# Minibinder replacements against molybdenum cofactor biosynthesis protein B

The target is molybdenum cofactor biosynthesis protein B.

Target sequence: MGHLEHKEDAKANKPLNVYVVTLSDTRRENNDESGKYIRERLISFSHNVSGYSIIKDDKDLLEGLVVKICLPDVKLPIDAVIINGGTGVSFKDMTYETLRDIYDKELYGFGELFRSLSYKEIGSSSIMSRASAGIYNGKIIFSVPGSMNAVKLAMENIILGEIGHIYYEISKHLT

Starting binder: MEEKEKDKAKLKKLYKKAKPLLKKISKKYNLDLDPEDDDEAKGYLYALLFFDKLDEEDKKEVSKISDELFEAQVEYQRNQ

Backbone model:
């Protein structure tokens, strides 16, 4: 385990390039507190914010953006994407449906853990939070609700601690 | 720091060029886009690349600015 463990530890501590997407009909750059929190926390963990975009809550626009930034021969260094917004159960909440059709592999454990942690804060209403994560074209995608509480929960309890290891696992056979 | 400031200026120039195009497209296709911020403009440019409703002229304009912006973003990240 020594050599392999040390290699995995080094790769897991590598700064990652993360693209942040806010999906909202109402937020602008100056009032996107959740998107700001995500970007600031990534930087505090020594990651780079390789991009940040705000788009309307629209299935086709989200699909187009995600496909573009995750193109397999893209030169922009993007290792992961964090998307906030559109994860409820209303007719207009289409983020999960969009991403489900994109994921090469879905990380079902992310949604399960998110809802389990959310249960401690909001009780059984957590079943309506359709957070998800997956792999697309060798990149990690996280999808979380747009509220500040949900973003804090996901970032602090799951994403920041696991993103490096997940990236290492998905990338170790691609080169 | 000097290259970082040049890269930022290049991005700002491209965003300034992109916003009138996006407003034109928003009106033409009734998309209700109002890209006031640079990050809104960037998001819509990238999203519209795969938006099949655009006619050929509009696809060409979006693709050109999107490619320039994407290349400028690559240079910006390389110099971080």
């Amino acid at each position: 385990m020594g050599h392999l463990e040390h290699k995995e530890d080094a790769k897991a501590n590598k700064p990652l390039n993360v693209y942040v997407v806010t999906l909202s009909d109402t937020r602008r750059e100056n009032n996107d507190e959740s998107g700001k929190y995500i970007r600031e926390r990534l930087i505090s963990f020594s990651h780079n914010v390789s991009g940040y975009s705000i788009i309307k809550d629209d299935k086709d626009l989200l699909e187009g953006l995600v496909v573009k930034i995750c193109l397999p021969d893209v030169k922009l260094p993007i290792d992961a994407v964090i998307i906030n917004g559109g994860t409820g159960v209303s007719f207009k909440d289409m983020t999960y449906e969009t991403l489900r059709d994109i994921y090469d592999k879905e990380l079902y454990g992310f949604g399960e853990l998110f809802r389990s942690l959310s249960y401690k804060e909001i009780g059984s209403s957590s079943i309506m939070s359709r957070a998800s994560a997956g792999i697309y074209n060798g990149k990690i995608i996280f999808s979380v609700p747009g509220s500040m509480n949900a973003v804090k929960l996901a970032m602090e309890n799951i994403i920041l601690g696991e993103i490096g290891h997940i990236y290492y696992e998905i990338s170790k056979h691609l080169t | 720091m000097e290259e970082k400031e040049k890269d930022k200026a290049k991005l700002k120039k491209l965003y300034k060029k992109a916003k009138p195009l996006l407003k034109k497209i928003s009106k033409k296709y009734n998309l209700d886009l109002d890209p006031e911020d640079d990050d809104e403009a960037k998001g819509y440019l990238y999203a519209l690349l795969f938006f099949d409703k655009l006619d050929e002229e509009d696809k060409k304009e979006v693709s050109k600015i999107s490619d320039e912006l994407f290349e400028a973003q690559v240079e910006y990240q390389r110099n971080q």

All structures and binding changes here are computed predictions, not laboratory measurements.

## Trial 1: Y46F+V74N

Binder Tyr46 lies against target Leu65 and Lys68, and binder Val74 against target Lys75 and Leu76. The predicted effect of Y46F+V74N on binding is strongly unfavorable. The variant has no reliable placement, so lost contacts cannot be traced to either replacement.

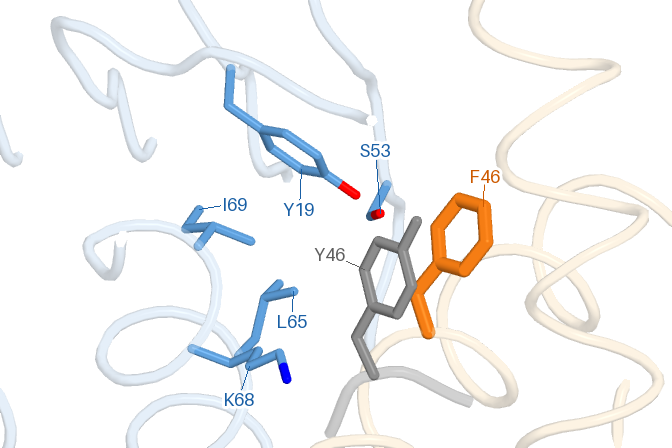
Y46F near target Leu65, Lys68 and Ile69, with the old side chain gray, the new one orange and target residues blue. Throughout, dashed lines are the polar contacts of just the one model drawn; some don't hold up in repeat predictions, and the text doesn't count them.

## Trial 2: L33I+E36Q

In a binder loop, Leu33 touches target Lys56 and Glu36 forms a salt bridge with target Arg28. Predicted binding is enhanced by L33I+E36Q, which becomes the incumbent. Ile33 only grazes the target, Gln36 meets Arg28 without a charge, and binder Asp34 also loses its bridge to Arg28. These contacts do not explain the gain.

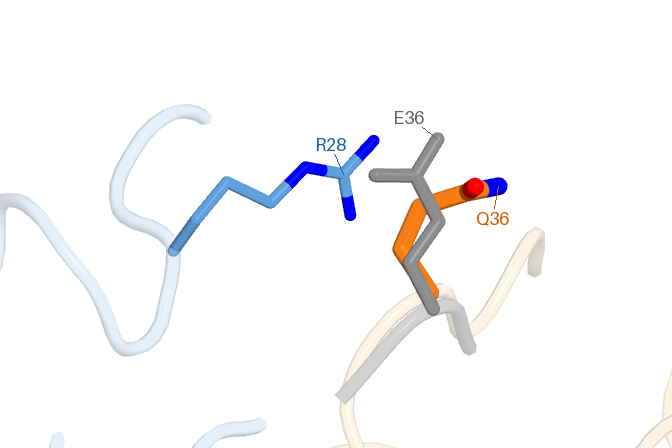
E36Q beside target Arg28.

## Trial 3: F70M

Phe70, on the binder's third helix, contacts target Asp73 and Leu76. Modelled engagement intensifies with F70M, and it is carried forward. Met70 touches target Val74 and Leu76, while binder Gln77 shifts from Leu76 to target Ser50. A flexible, nonpolar chain probably fits this hydrophobic loop better than a rigid ring.

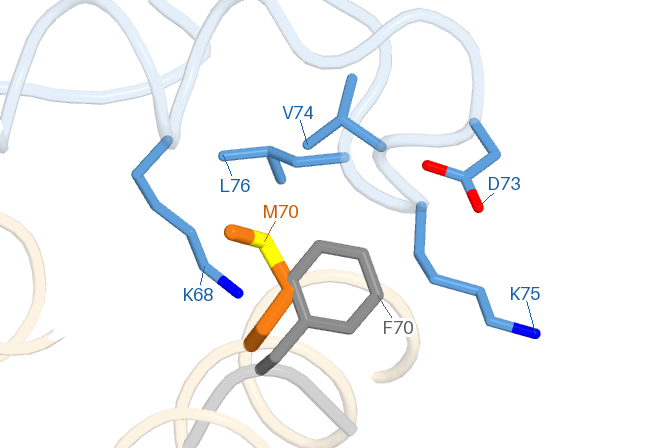
F70M with target Lys68 and the stretch from Asp73 to Leu76.

## Trial 4: E40W+S66V

Binder Glu40 pairs with target Arg28 and touches Ile54, while binder Ser66 skims target Lys68. The effect of E40W+S66V is computed to be very unfavorable. Trp40 hydrogen-bonds to the backbone of target Arg27 but cannot form the salt bridge, and binder Asp37 loses its hold on target Glu29. Val66 stays marginal, making position 40 the likelier cause.

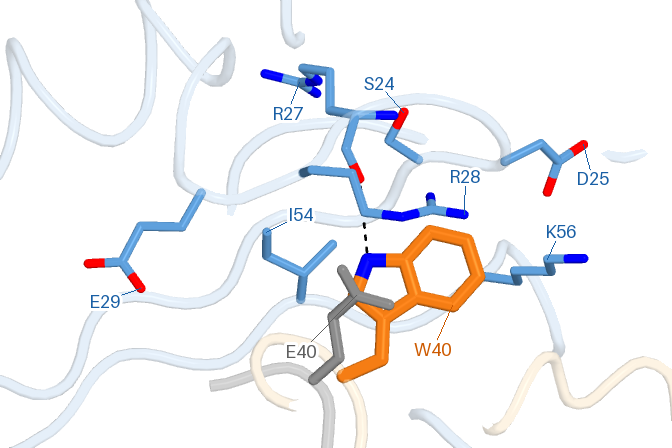
E40W among target Arg27, Arg28, Ile54 and Lys56.

## Trial 5: V74Q

This trial examines V74Q alone, where the binder's valine rests on target Lys75 and Leu76. Predicted binding is greatly diminished. Gln74 hydrogen-bonds to the Lys75 backbone but leaves Leu76, as does binder Gln73. The new bond apparently cannot repay the loss of close nonpolar packing.

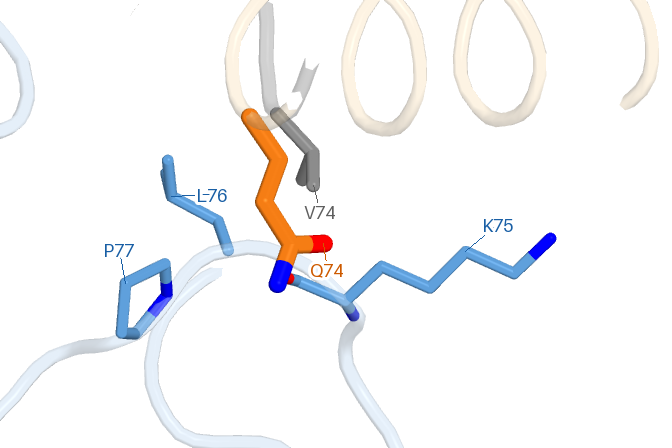
V74Q beside target Lys75, Leu76 and Pro77.

## Trial 6: F50L+M70S

Binder Phe50 covers target Val67, Lys68 and Leu71, and binder Met70 meets target Val74 and Leu76. With F50L+M70S, modelled engagement wanes. Leu50 keeps only Val67, and Ser70 touches target Lys75 instead of the hydrophobic pair. Both side chains shrink, so either could cost nonpolar coverage.

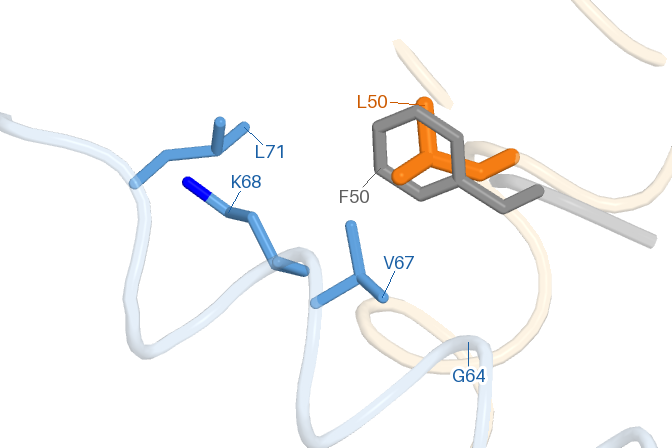
F50L facing target Gly64, Val67, Lys68 and Leu71.

## Trial 7: Q36E+D37E

Binder Gln36 touches target Arg28, and binder Asp37 hydrogen-bonds to the backbone of target Glu29 despite their like charges. Q36E+D37E is predicted to be highly unfavorable, and no dependable pose emerges. The starting design accommodates Glu36, so suspicion falls on lengthening Asp37, though that change is not isolated.

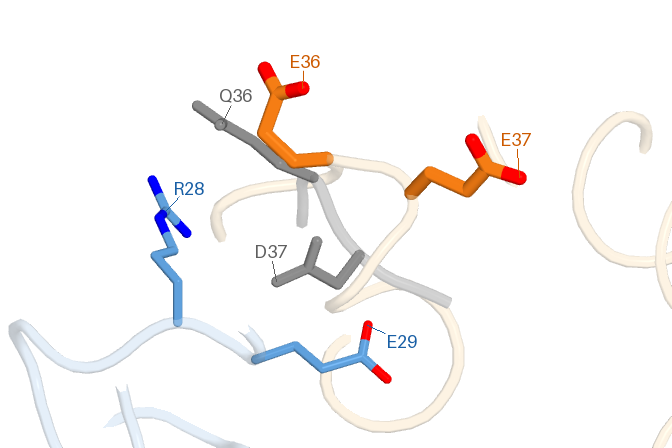
Q36E+D37E, overlaid on the earlier design's pose, near target Arg28 and Glu29.

## Trial 8: D39H+V74I

Binder Asp39 touches target Glu29 and Tyr52 and shares a backbone hydrogen bond with Ile54; binder Val74 contacts target Lys75 and Leu76. Expected binding is diminished by D39H+V74I. His39 adds hydrogen bonds to Glu29 and the Tyr52 backbone, and Ile74 keeps valine's partners. Binder Asp37 stops packing against Glu29, but the contacts offer no clear explanation.

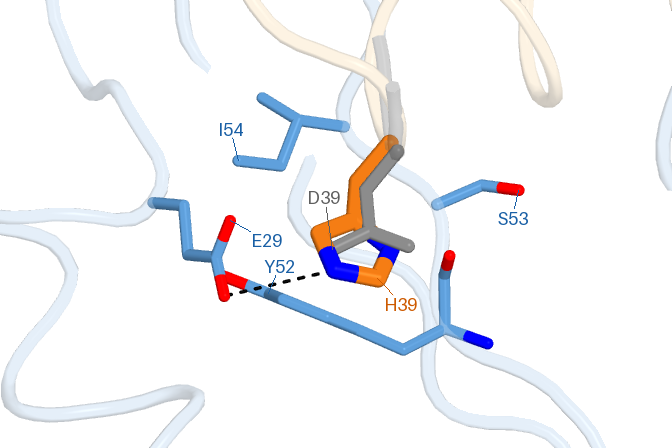
D39H with target Glu29, Tyr52, Ser53 and Ile54.

## Trial 9: D39Y+Y44E

Binder Asp39 lies by target Glu29, Tyr52 and Ile54. Binder Tyr44 spans target Ile55, Lys56 and Leu61 and hydrogen-bonds to the Lys56 backbone. Modelled engagement falls steeply with D39Y+Y44E. Tyr39 retains its neighbors, whereas Glu44 hardly reaches the target. Losing the ring at 44 is the more plausible cause.

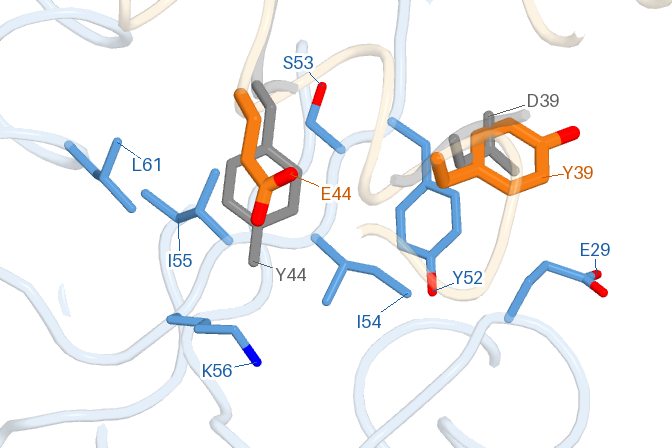
D39Y+Y44E beside target Glu29, Tyr52 through Lys56, and Leu61.

## Trial 10: E40K+Y44F

Binder Glu40 supplies a salt bridge to target Arg28, and binder Tyr44 a hydrogen bond to the target Lys56 backbone. The computed effect of E40K+Y44F is severely unfavorable, with no trustworthy pose. Lysine would put a positive charge near arginine, and phenylalanine lacks the hydroxyl; either may matter.

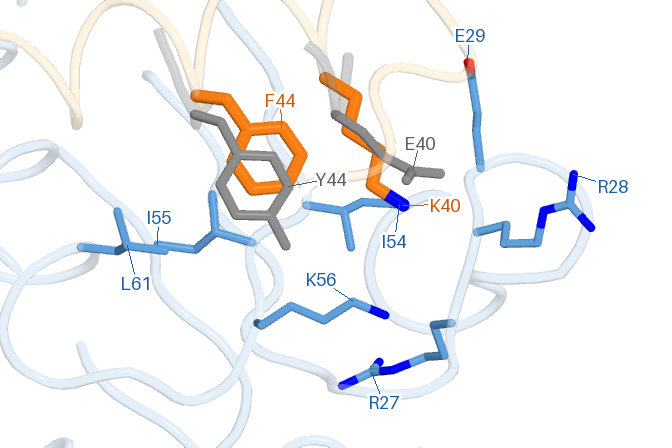
E40K+Y44F near target Arg28, Ile54, Lys56 and Leu61.

## Trial 11: D34A+D37N

Binder Asp34 only brushes target Arg28, while binder Asp37 holds the backbone of target Glu29. Predicted binding is sharply diminished by D34A+D37N. Ala34 makes no consistent contact, and Asn37 loses the hydrogen bond. That bond may matter more than relief from the nearby like charge, although Asp34 could also contribute.

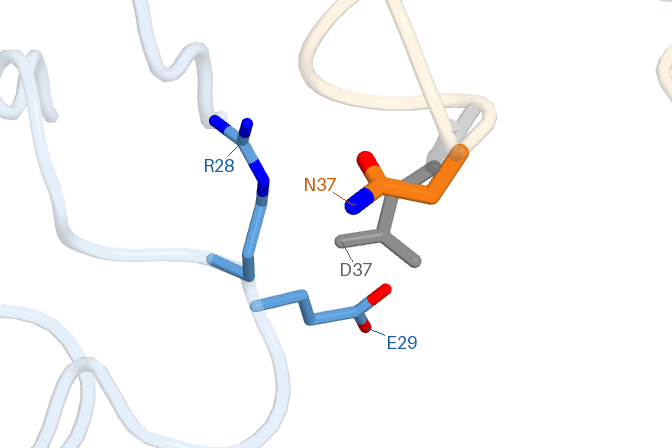
D37N beside target Arg28 and Glu29.

## Trial 12: K42A+V74Q

Binder Lys42 lightly touches target Tyr19 and Gly51 through Ser53, and binder Val74 sits on target Lys75 and Leu76. Engagement by K42A+V74Q drops heavily in the model. Ala42 just grazes Ser53, and Gln74 again leaves Leu76. V74Q alone already gives a large predicted loss, so little can be learned about K42A.

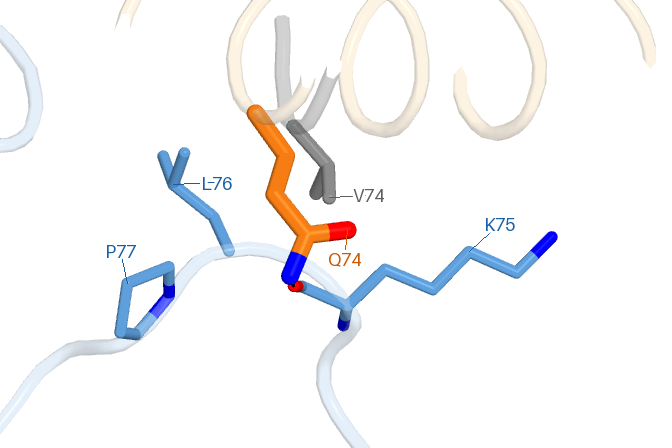
V74Q with target Lys75, Leu76 and Pro77.

## Trial 13: A47I

Ala47, on the binder's second helix, nestles against target Leu61 and Leu65. A47I is predicted to be strongly unfavorable, and the complex cannot be placed with confidence. Isoleucine matches the nonpolar surroundings, but its branched bulk probably does not fit between the helices.

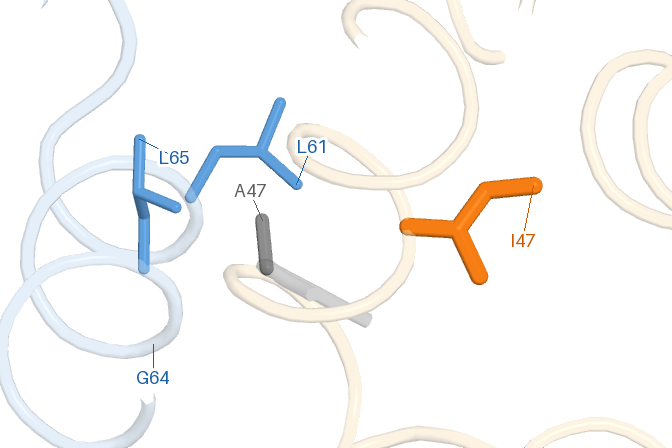
A47I, superposed on the earlier design's pose, facing target Leu61, Gly64 and Leu65.

## Trial 14: E40H+V74I

Binder Glu40 contacts target Arg28 and Ile54, and binder Val74 contacts target Lys75 and Leu76. Computed binding is greatly diminished by E40H+V74I. His40 bonds to the backbone of target Arg27 but gives up the salt bridge, much as tryptophan does. Ile74 loses Leu76 this time, so both replacements are suspect.

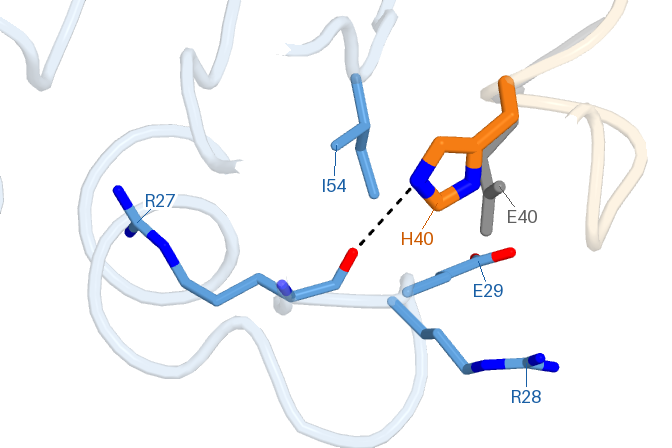
E40H among target Arg27, Arg28, Glu29 and Ile54.

## Trial 15: K42P

Binder Lys42, in the second helix, has only glancing contact around target Tyr19 and Ser53. Modelled engagement wanes dramatically with K42P. Binder Gly43 gains a backbone bond to target Ser53, but binder Leu31 and Asp37 lose their bonds to target Lys56 and Glu29. Proline likely distorts the helix and displaces the preceding loop.

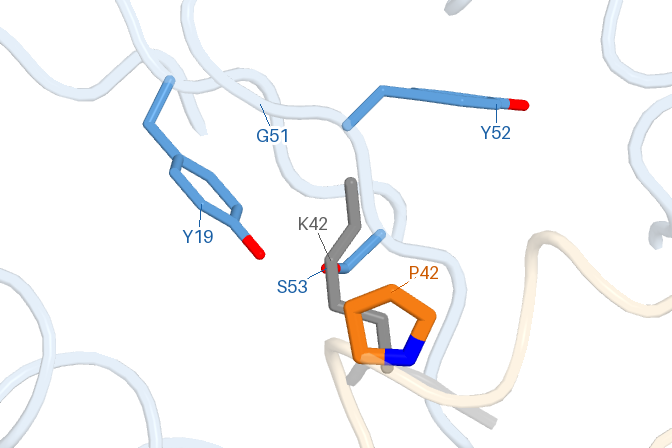
K42P near target Tyr19, Gly51, Tyr52 and Ser53.

## Trial 16: D39S+L49Y

Binder Asp39 sits close to the like-charged target Glu29, and binder Leu49 touches target Lys68. The predicted effect of D39S+L49Y is favorable, making it the incumbent. Ser39 hydrogen-bonds to Glu29, contacts target Ser53 and keeps the Ile54 backbone bond, while Tyr49 stays on Lys68.

Removing repulsion may help, but the His39 and Tyr39 variants also remove it and fare worse, each with a second replacement. Serine's small size or Tyr49 could make the difference.

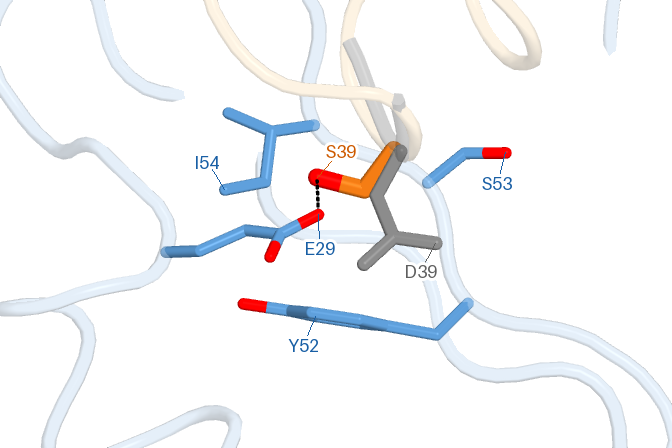
D39S with target Glu29, Tyr52, Ser53 and Ile54.

## Trial 17: E40M+Y46Q

Binder Glu40 bridges to target Arg28, and binder Tyr46 now covers target Leu65, Lys68 and Ile69. Expected binding is much diminished by E40M+Y46Q. Met40 keeps only target Ile54. Gln46 hydrogen-bonds to target Tyr19 and Ser53 but leaves Ile69, and binder Asp67 loses its bridge to Lys68. The new bonds seemingly cannot offset the lost charge pairs and aromatic packing.

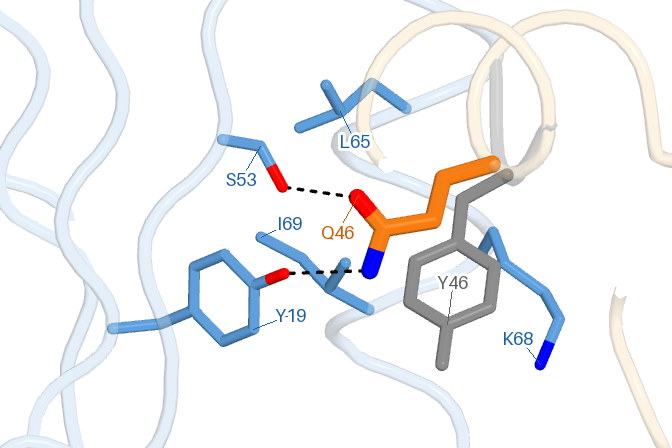
Y46Q among target Tyr19, Ser53, Leu65, Lys68 and Ile69.

## Trial 18: Q73T

Binder Gln73 leans on target Leu76. Modelled engagement persists essentially unchanged with Q73T, and the incumbent stays. Thr73 only skims target Ser50 and Leu76, suggesting that glutamine's contact contributes little.

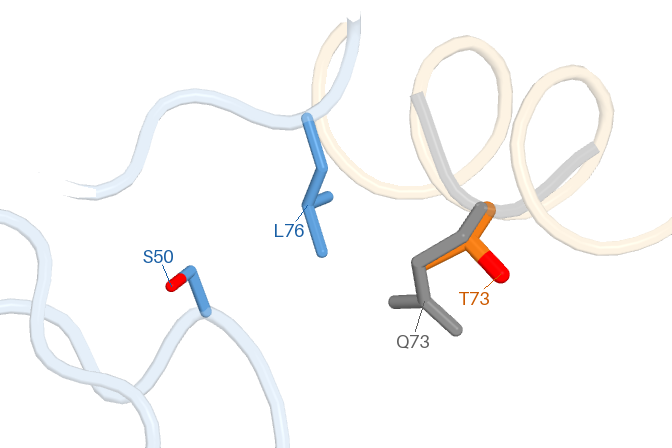
Q73T near target Ser50 and Leu76.

## The final design

The best design carries L33I+E36Q+D39S+L49Y+F70M. It has a confidently modelled interface and is predicted to bind far better than the start.

Final binder: MEEKEKDKAKLKKLYKKAKPLLKKISKKYNLDIDPQDDSEAKGYLYALYFFDKLDEEDKKEVSKISDELMEAQVEYQRNQ

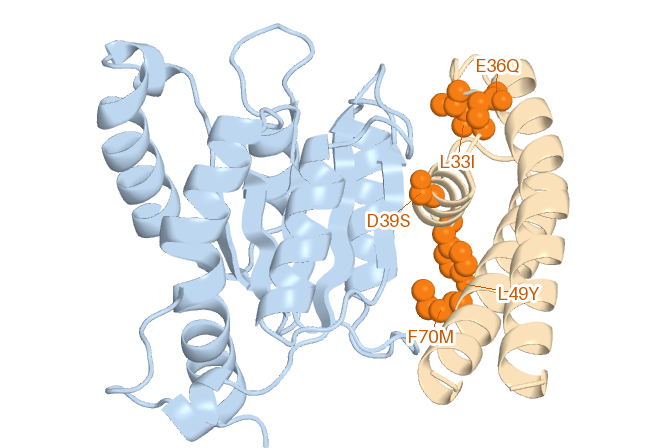
The final complex, with the target pale blue, the binder pale orange and side chains that differ from the start as orange spheres.

## What this target wants

Along the target's helix from Leu61 to Ile69, the predictions favor a small binder residue at 47, with aromatics at 44, 46 and 50 around it. At the target's Val74–Leu76 loop, they favor methionine at binder position 70 and valine at 74, while 73 tolerates threonine.

On the polar side, they favor binder Glu40 opposite target Arg28, binder Asp37 on the backbone of target Glu29, and a binder Ser39 that bonds to Glu29 and the Ile54 backbone. The preferences at 37, 39, 40, 44, 46 and 50 rest on paired replacements and are less certain.

The clearest things to avoid are bulk at binder position 47, proline at 42 and glutamine at 74. Across these predictions, an added hydrogen bond does not make up for losing established packing or the Glu40 salt bridge.